Researcher: The target is ribosomal protein S24e from Nitrososphaerota, part of the 30S subunit, and the binder is an antibody Fv.

Target sequence: MEFIETNQTYNKLLKRHELHALIEFEQSPPTRKEMAQAIASRFNVPENHVVILKMECLFGSRRMRVHSHIYDNADDMRRFERGYILKRNELVQ

Starting design: VH: EVQLVESGAEVKKPGSSVKVSCKASGGTFGNLLITWVRQAPGQGLEWVGGFNLEFGITNYAQKFQGRVTITADESTSTAYMELTSLTSEDTAVYYCARQLNPDVNALAPWGQGTLVTVSS VL: DIQLTQSPSSLSASVGDRVTITCQASQDISKNLNWYQQKPGKAPNLLIYDASSLHTGVPSRFRGSGSGTDFTFTISSLQPEDIATYYCQQLLGMKVTFGQGTRLEIK

Co-folded model of the target and the binder:
């Protein structure tokens, strides 16, 4: 997996970085867990601070657009992120 | 070119605290991960925790959670590690290290190490 | 959490020998494995990053290979100054894991 483009902005009110990435994968699209791990590795942030919002494969390519939030801390993540998103990312029960 | 210079050796009593500094010289930390690693006499390398300067995020090894605080002062290019409730098992050399560059998850440079001795 | 297991824990070799050290990760870490040399009383020194890339100023007799879970570090012709302890290391999500180390001695 390779990060082709990344763009991030800091949301001061929600205490999170908002990341938009274009990635290229070699064989099959990454799972949500694999994508969160890749972001955690690429940016050196704890995996449990990384929330995957959206993953879209681009037609006819081995490329994917990813929208992610990276929170300053896990408490703010649990306060500000939607519950169903946290569950989908396996960040809450 | 960037060098990490740590504070001098410390002798501490059980139950006290120590604060080790790590200053970047010949440059800055570069918004890179600063990590702390310790080594007890005759033992291997053990991760204590780190501070991601780009994201302002700290993370600590579970063993040290609740006893360690890692901070940085970007105006002085200095990182700090404070460890509380010391026991003799905390006797070790404490190293700071910086991430090599944004694309590589390796550690260089390293500080020279700070010996912390905990004895009564 | 990721565990790194080095093998062997120690070895003795003669000057000029080929030395091989292995590191096994508890899960796939791609090529995200680094190798360090540590001499007594000194900080660790980065030799190899990203499994196989030689760090600046490191002699070419040092080589690394592997990906996934199985990694190998090789000294092609052992020199007297290579007496040290060698560590593999990975960094994922700020978490750092070291192998237990391999002590290398000259016969």
């Amino acid at each position: 997996m390779e990060f082709i483009e990344t763009n991030q902005t800091y949301n001061k009110l929600l205490k999170r970085h908002e990341l938009h990435a274009l990635i290229e994968f070699e064989q099959s699209p990454p799972t949500r867990k694999e994508m969160a791990q890749a972001i955690a590795s690429r940016f050196n942030v704890p995996e449990n601070h990384v929330v995957i919002l959206k993953m879209e494969c681009l037609f006819g390519s081995r490329r994917m657009r990813v929208h992610s939030h990276i929170y300053d801390n896990a408490d703010d993540m649990r306060r500000f992120e939607r519950g169903y998103i946290l569950k989908r990312n396996e960040l809450v029960q | 070119e960037v060098q990490l210079v740590e504070s001098g050796a410390e002798v501490k009593k059980p139950g006290s605290s120590v604060k080790v500094s790590c200053k970047a010289s010949g440059g800055t930390f570069g918004n890179l991960l600063i990590t702390w690693v310790r080594q007890a006499p005759g033992q291997g390398l053990e991760w204590v925790g780190g501070f991601n300067l780009e994201f302002g995020i700290t993370n600590y090894a579970q063993k040290f959670q609740g006893r360690v605080t890692i901070t940085a002062d970007e105006s002085t290019s200095t990182a700090y590690m404070e460890l509380t409730s010391l026991t003799s098992e905390d006797t070790a050399v404490y190293y700071c290290a910086r991430q090599l560059n944004p694309d590589v998850n390796a550690l260089a440079p390293w500080g020279q190490g700070t010996l912390v001795t905990v004895s009564s | 959490d990721i565990q790194l297991t080095q093998s062997p824990s120690s070895l003795s070799a003669s000057v000029g020998d080929r030395v091989t050290i292995t590191c096994q990760a508890s899960q796939d870490i791609s090529k995200n494995l680094n190798w360090y040399q540590q001499k007594p009383g000194k900080a660790p020194n980065l030799l190899i990053y990203d499994a196989s890339s030689l760090h600046t100023g490191v002699p070419s007799r040092f080589r690394g290979s592997g990906s996934g879970t199985d990694f190998t570090f090789t000294i092609s012709s052992l020199q007297p100054e290579d007496i040290a302890t060698y560590y593999c290391q990975q960094l994922l999500g700020m978490k750092v894991t070291f192998g237990q180390g391999t002590r290398l001695e000259i016969k």

How does it sit?

Modeller: All structures and binding effects here are computed, not measured. Numbering runs sequentially along each chain, without an antibody scheme.

The Fv sits over the target's Asn44, Val45 and Pro46 loop and the helix leading into it. Heavy-chain CDR-H2 covers this loop and nearby strand residues, while CDR-H1 touches target Asn44. In CDR-H3, Gln99 and Asn105 form hydrogen bonds, and Asp103 pairs with target Arg42. Light-chain CDR-L3 rests against the helix and loop.

Researcher: Heavy-chain Asn52, in CDR-H2, hydrogen-bonds to the backbone of target Phe43 and Asn44. Does N52S strengthen the hold?

Modeller: No, predicted binding gets much weaker, and no reliable pose emerges. Serine is polar too, but probably too short to replace the amide's bonds.

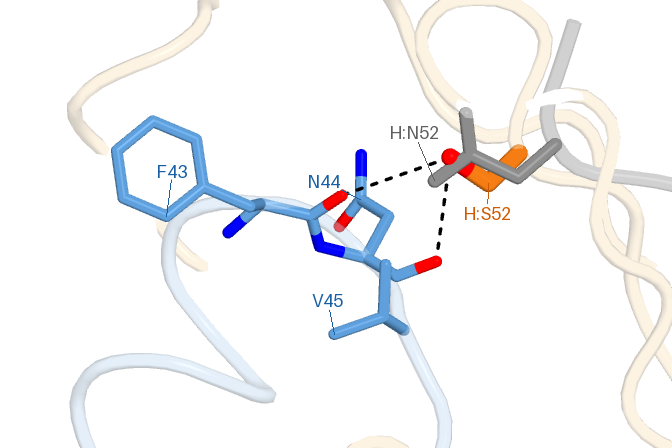
Heavy-chain N52S near target Phe43, Asn44 and Val45, with the old side chain gray, the new one orange and target residues blue. Dashes in these pictures mark polar contacts in a single prediction; the text follows the consensus of the predictions, so the two can differ.

Researcher: Heavy-chain Ile57, also in CDR-H2, lies against target Val45, Pro46 and Asp72. Does I57H make the binder stick better?

Modeller: No, it makes predicted binding far worse, leaving the placement uncertain. A polar ring likely suits the valine and proline less well than a branched hydrocarbon does.

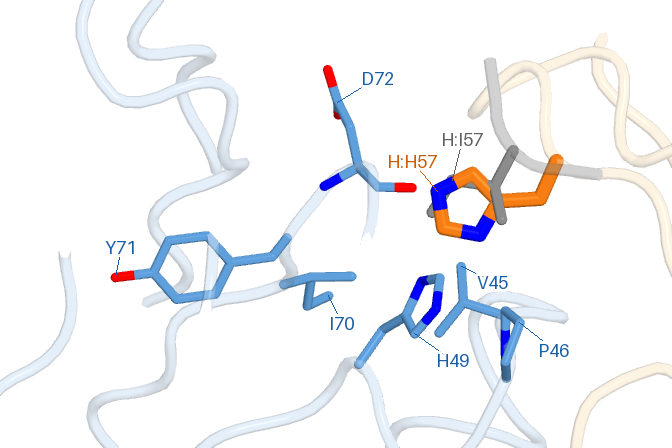
Heavy-chain I57H near target Val45, Pro46 and Asp72.

Researcher: Light-chain Met94, in CDR-L3, covers target Asn44, Val45 and Pro46. Is M94F worth it?

Modeller: Probably not; binding is predicted to fall sharply, with no dependable pose. Methionine can bend around the loop, where a rigid ring may not fit.

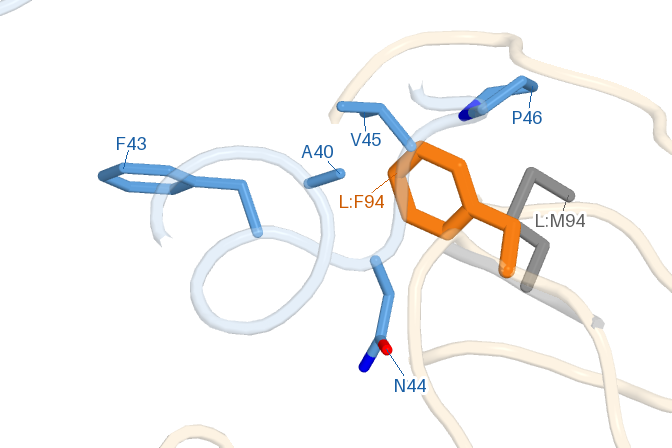
Light-chain M94F near target Asn44, Val45 and Pro46.

Researcher: Its neighbour, light-chain Gly93, only grazes target Ala40, Ser41 and the loop. Does G93K weaken the interaction?

Modeller: No, the modelled interaction tightens, and this mutant becomes the working design. Lys93 lies along target Gln37 and Ala40 and forms a salt bridge with Glu47, apparently reaching helical surface that glycine leaves uncovered. Light-chain Met94 trades its packing on target Asn44 for a backbone hydrogen bond, while heavy-chain Glu54 and Asn105 lose their bonds to target Gln8 and Asn44, respectively.

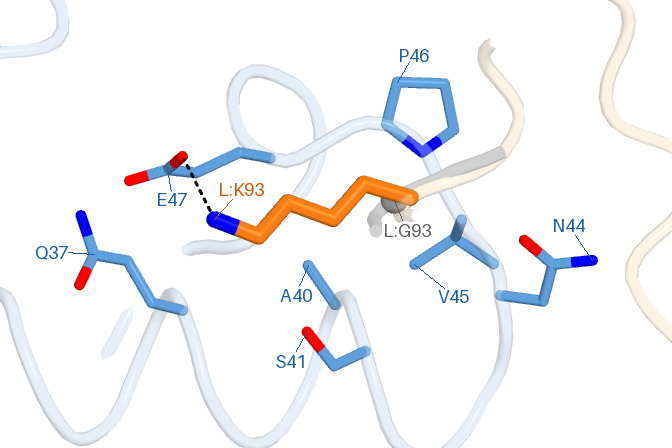
Light-chain G93K near target Gln37, Ala40 and Glu47.

Researcher: Heavy-chain Asn52 bonds to the target backbone, and Asn59, also in CDR-H2, rests on target Pro46. How does N52S+N59D compare with the working design?

Modeller: It is predicted to bind far worse, without a convincing pose. N52S is already damaging alone, so the aspartate's effect can't be separated.

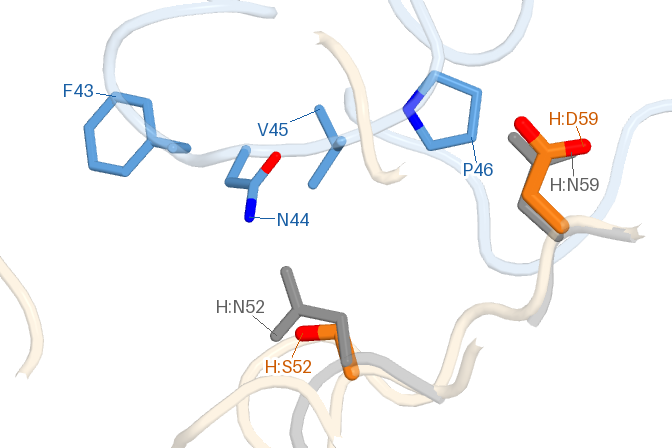
Heavy-chain N52S+N59D near target Phe43, Asn44 and Pro46.

Researcher: Heavy-chain Phe55, in CDR-H2, nestles among target Gln8, His17, Phe43, Val45 and Ile70. Does F55L strengthen the hold?

Modeller: No, computed binding is much weaker and the pose becomes uncertain. Leucine stays hydrophobic, but probably cannot fill this patch between strands and helix as the broad ring does.

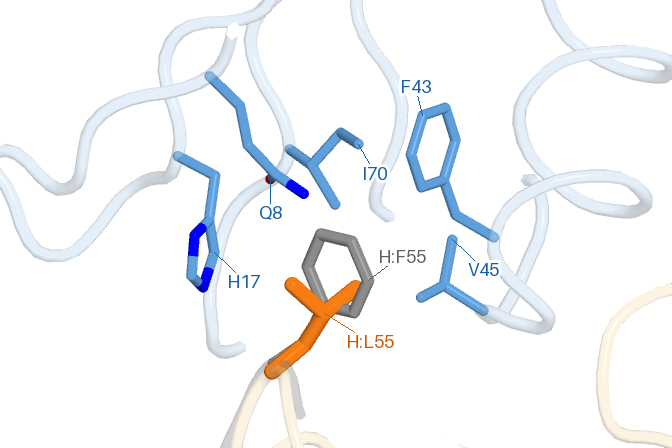
Heavy-chain F55L among target Gln8, His17, Phe43, Val45 and Ile70.

Researcher: Heavy-chain Phe55 fills that patch, while light-chain Lys93 meets target Gln37, Ala40 and Glu47. Does heavy-chain F55V + light-chain K93S improve binding?

Modeller: No, predicted binding is far worse, with no trustworthy placement. Both replacements shorten contacting side chains, so either or both could be responsible.

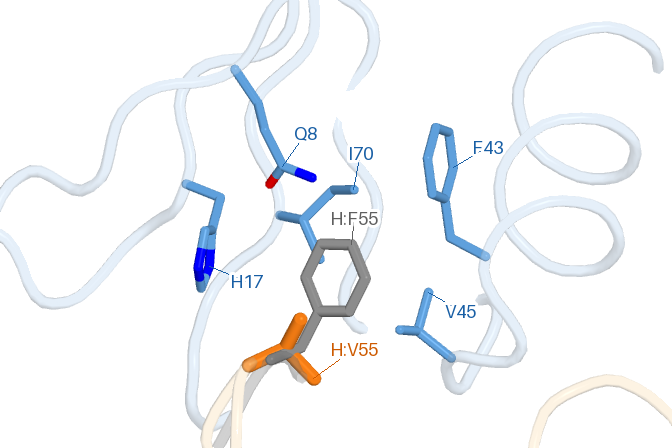
Heavy-chain F55V among target Gln8, His17, Phe43, Val45 and Ile70.

Researcher: Back to heavy-chain Asn59, which rests on target Pro46. Is N59K worth it alone?

Modeller: Probably not; binding is predicted to fall. Lys59 finds no lasting contact, heavy-chain Ile57 leaves target Asp72, and light-chain Lys93 leaves target Gln37. Contacts gained around target Asn44 don't seem to compensate. The compact asparagine may simply sit better against the proline.

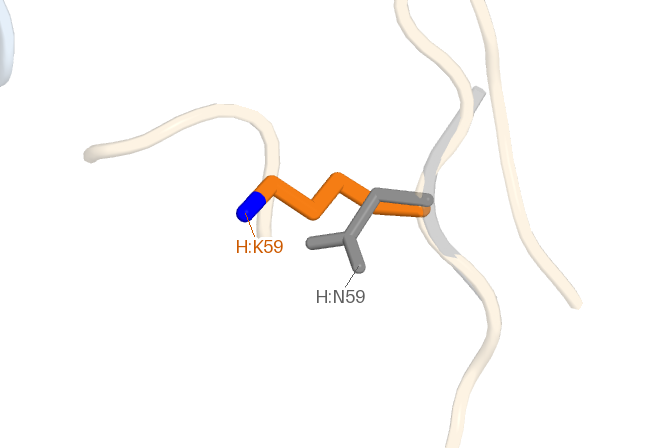
Heavy-chain N59K, with no target residue close enough to be drawn.

Researcher: Light-chain Lys93 lies along target Gln37 and Ala40 and pairs with Glu47. Does K93L weaken the interaction?

Modeller: Yes, the prediction is much weaker, with no settled pose. Leucine lacks the charged tip, and its branching may crowd a spot that accommodates glycine or slender lysine.

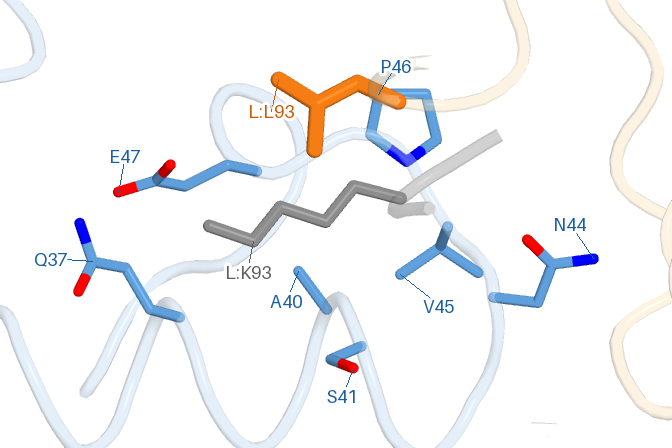
Light-chain K93L near target Gln37, Ala40 and Glu47.

Researcher: Heavy-chain Leu33, in CDR-H1, now just brushes target Asn44, and Phe55 occupies the patch around target Phe43 and Ile70. How does L33F+F55Y compare?

Modeller: It is expected to bind far worse than the working design. Phe33 still only brushes target Asn44, on which light-chain Met94 packs again. Tyr55 hydrogen-bonds to target Gln8 and keeps most of the ring's contacts, though not Ile70. These small changes don't explain so large a drop, and neither replacement can be singled out.

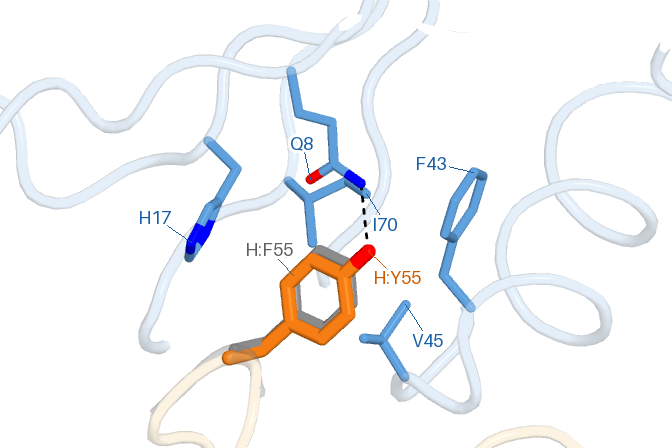
Heavy-chain F55Y among target Gln8, His17, Phe43, Val45 and Ile70.

Researcher: Take heavy-chain Asn52 again, with its bonds to the backbone of target Phe43 and Asn44. Does N52I strengthen the hold?

Modeller: No, predicted binding gets much weaker, and no credible pose appears. Isoleucine's side chain cannot hydrogen-bond. Together with the serine mutant, this suggests the position needs both polarity and the right reach.

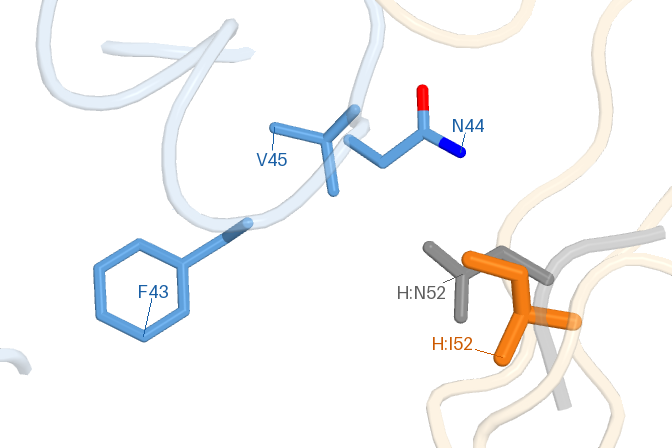
Heavy-chain N52I near target Phe43, Asn44 and Val45.

Researcher: Heavy-chain Ile57 covers target Val45, Pro46 and Asp72. Does I57R make the binder stick better?

Modeller: No, it makes modelled binding far worse, and the placement is unresolved. Arginine could in principle pair with the aspartate, but as with histidine, losing compact nonpolar packing probably matters more.

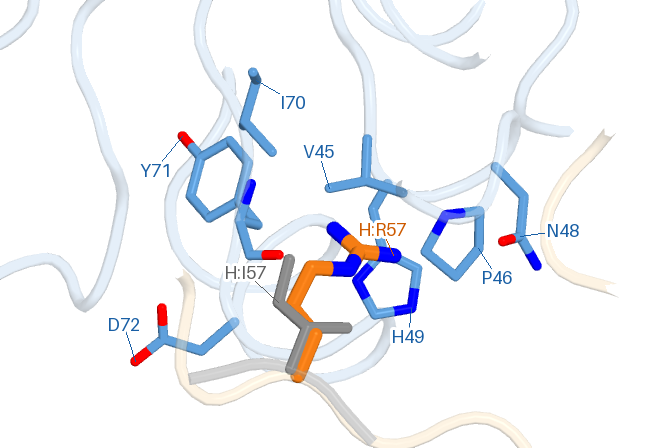
Heavy-chain I57R near target Val45, Pro46 and Asp72.

Researcher: Heavy-chain Glu54, in CDR-H2, now only skims target Gln8 and His17. Is E54Q worth it?

Modeller: Probably, yes. A gain in binding is predicted, and this becomes the working design. Gln54 skims the same residues, so the contacts don't explain it. Removing an unpaired charge may lower the cost of shedding water at the interface's edge.

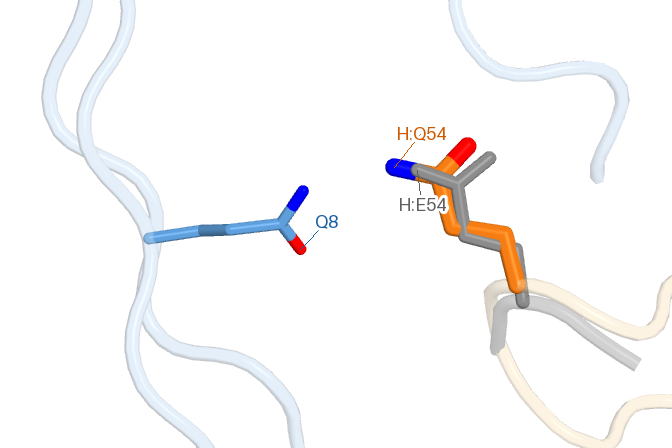
Heavy-chain E54Q near target Gln8.

Researcher: Heavy-chain Gly56, between Phe55 and Ile57, has no persistent target contact. Does G56P weaken the interaction?

Modeller: Yes, predicted binding drops steeply, with no reliable pose. Glycine allows backbone angles that proline forbids, so the replacement probably distorts the turn that positions its neighbours.

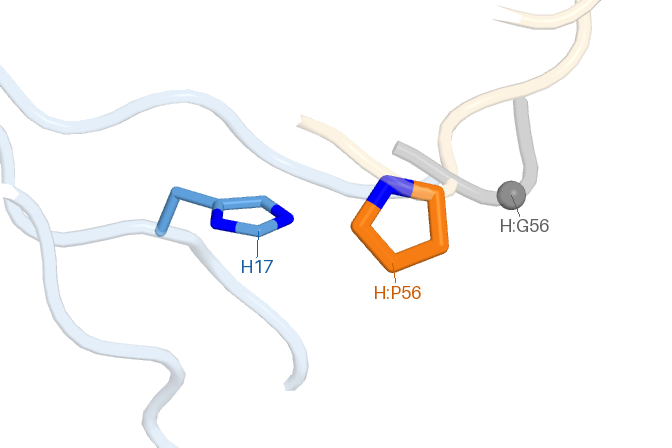
Heavy-chain G56P near target His17.

Researcher: Neither heavy-chain Leu32, in CDR-H1, nor Gly56 keeps in contact with the target. How does L32Y+G56P compare?

Modeller: It is predicted to bind far worse than the working design. Neither new residue makes steady contact, and the pose shifts. Heavy-chain Gln54 and Phe55 reach target Asp72, and Phe55 also meets Pro46. However, Asn52 loses its bonds to the target backbone, and Phe55 loses its backbone bond to target His17. That fits a distorted CDR-H2, though the tyrosine's share is unknown.

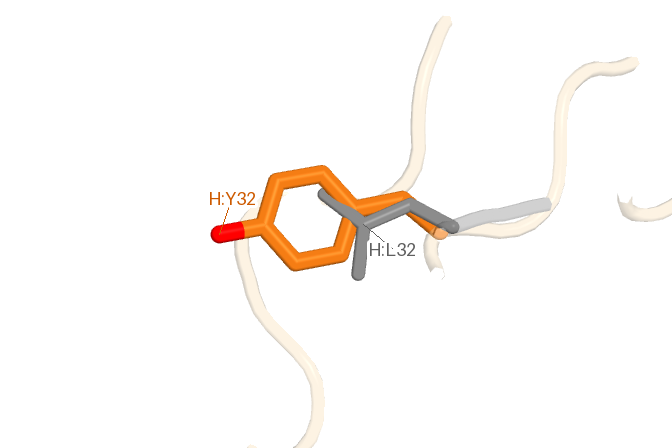
Heavy-chain L32Y, with no target residue close enough to be drawn.

Researcher: Heavy-chain Asn105, in CDR-H3, is only lightly touching target Ser41 and Asn44. Does N105G strengthen the hold?

Modeller: No, computed binding gets much weaker and the pose is in doubt. Such light contact hardly explains that. Glycine may loosen CDR-H3, and it removes an amide that bonds to target Asn44 in some other designs.

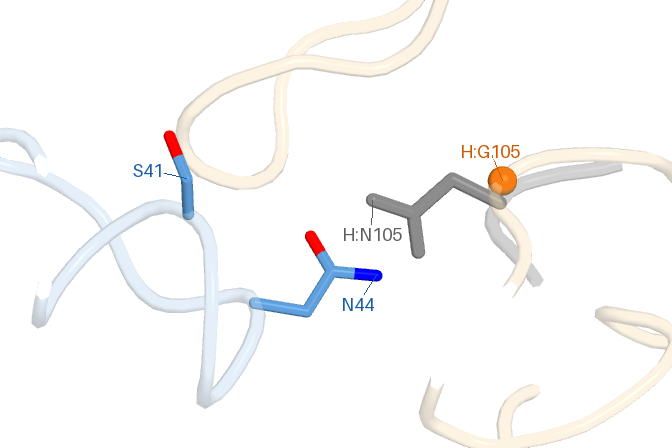
Heavy-chain N105G near target Ser41 and Asn44.

Researcher: Light-chain Lys93 still meets target Gln37, Ala40 and Glu47. Does K93R make the binder stick better?

Modeller: No, predicted binding is far worse, with no clear placement. Positive charge alone appears insufficient. Arginine's broad tip may crowd the site, as leucine's branch may.

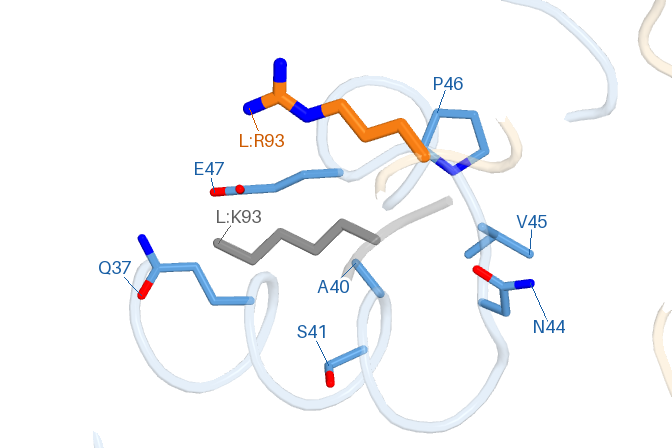
Light-chain K93R near target Gln37, Ala40 and Glu47.

Researcher: Heavy-chain Asn101, in CDR-H3, has no steady contact, and light-chain Leu92, in CDR-L3, grazes target Ser41. Is heavy-chain N101S + light-chain L92D worth it?

Modeller: Probably, yes. A gain is predicted, and both replacements enter the working design. Ser101 makes no steady contact either, but Asp92 hydrogen-bonds to target Ser41. Light-chain Lys93 gives up its salt bridge with target Glu47, bonding instead to Ser41 and, through its backbone, to Asn44. Heavy-chain Asn105 regains its bond to target Asn44, while Phe55 loses its backbone bond to target His17. This polar network plausibly helps, but neither replacement can take the credit alone.

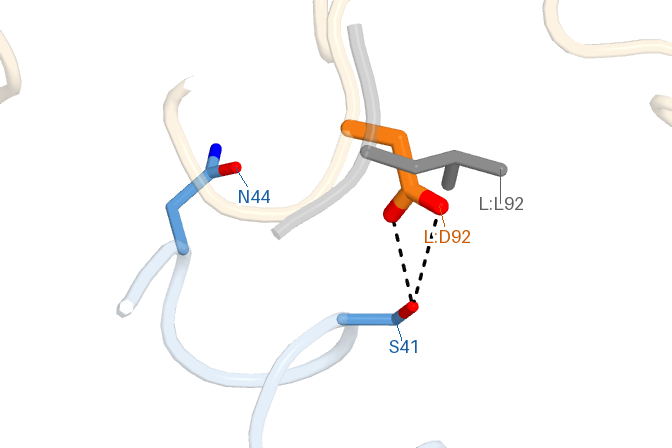
Light-chain L92D near target Ser41 and Asn44.

Researcher: Which design comes out best overall?

Modeller: That last mutant, carrying heavy-chain E54Q+N101S and light-chain L92D+G93K. It is predicted to bind far better than the start, with a confidently modelled interface.

Final design: VH: EVQLVESGAEVKKPGSSVKVSCKASGGTFGNLLITWVRQAPGQGLEWVGGFNLQFGITNYAQKFQGRVTITADESTSTAYMELTSLTSEDTAVYYCARQLSPDVNALAPWGQGTLVTVSS VL: DIQLTQSPSSLSASVGDRVTITCQASQDISKNLNWYQQKPGKAPNLLIYDASSLHTGVPSRFRGSGSGTDFTFTISSLQPEDIATYYCQQLDKMKVTFGQGTRLEIK

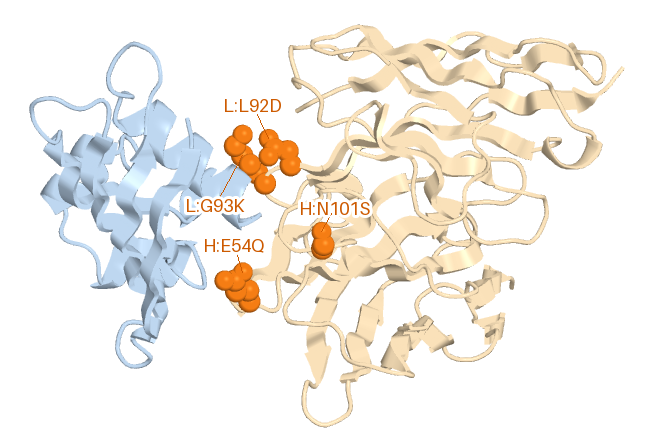
The whole final complex, with the target pale blue, the binder pale orange and side chains that differ from the start as orange spheres.

Researcher: So what does this target want from a binder?

Modeller: The predictions favor a close fit around the target's Phe43 to Pro46 stretch. On the heavy chain, that means an amide at 52 for the target backbone, phenylalanine at 55 for the patch around target Phe43 and Ile70, and a branched nonpolar side chain at 57 for target Val45 and Pro46. They also favor neutral glutamine at 54, glycine at 56, and asparagine at 59 and 105.

On the light chain, they favor flexible methionine at 94 over the target loop and slender lysine at 93 along the helix, even without its salt bridge. Aspartate at 92 suits target Ser41, though its support comes only alongside heavy-chain Ser101.

They disfavor shrinking heavy-chain Phe55 or Asn105, removing the amide at 52, putting proline at 56, or placing basic side chains at 57 or 59. The same goes for leucine or arginine at light-chain 93 and a rigid ring at 94. The predicted gains come from replacing residues that make little contact, while the well-fitted ones stay in place.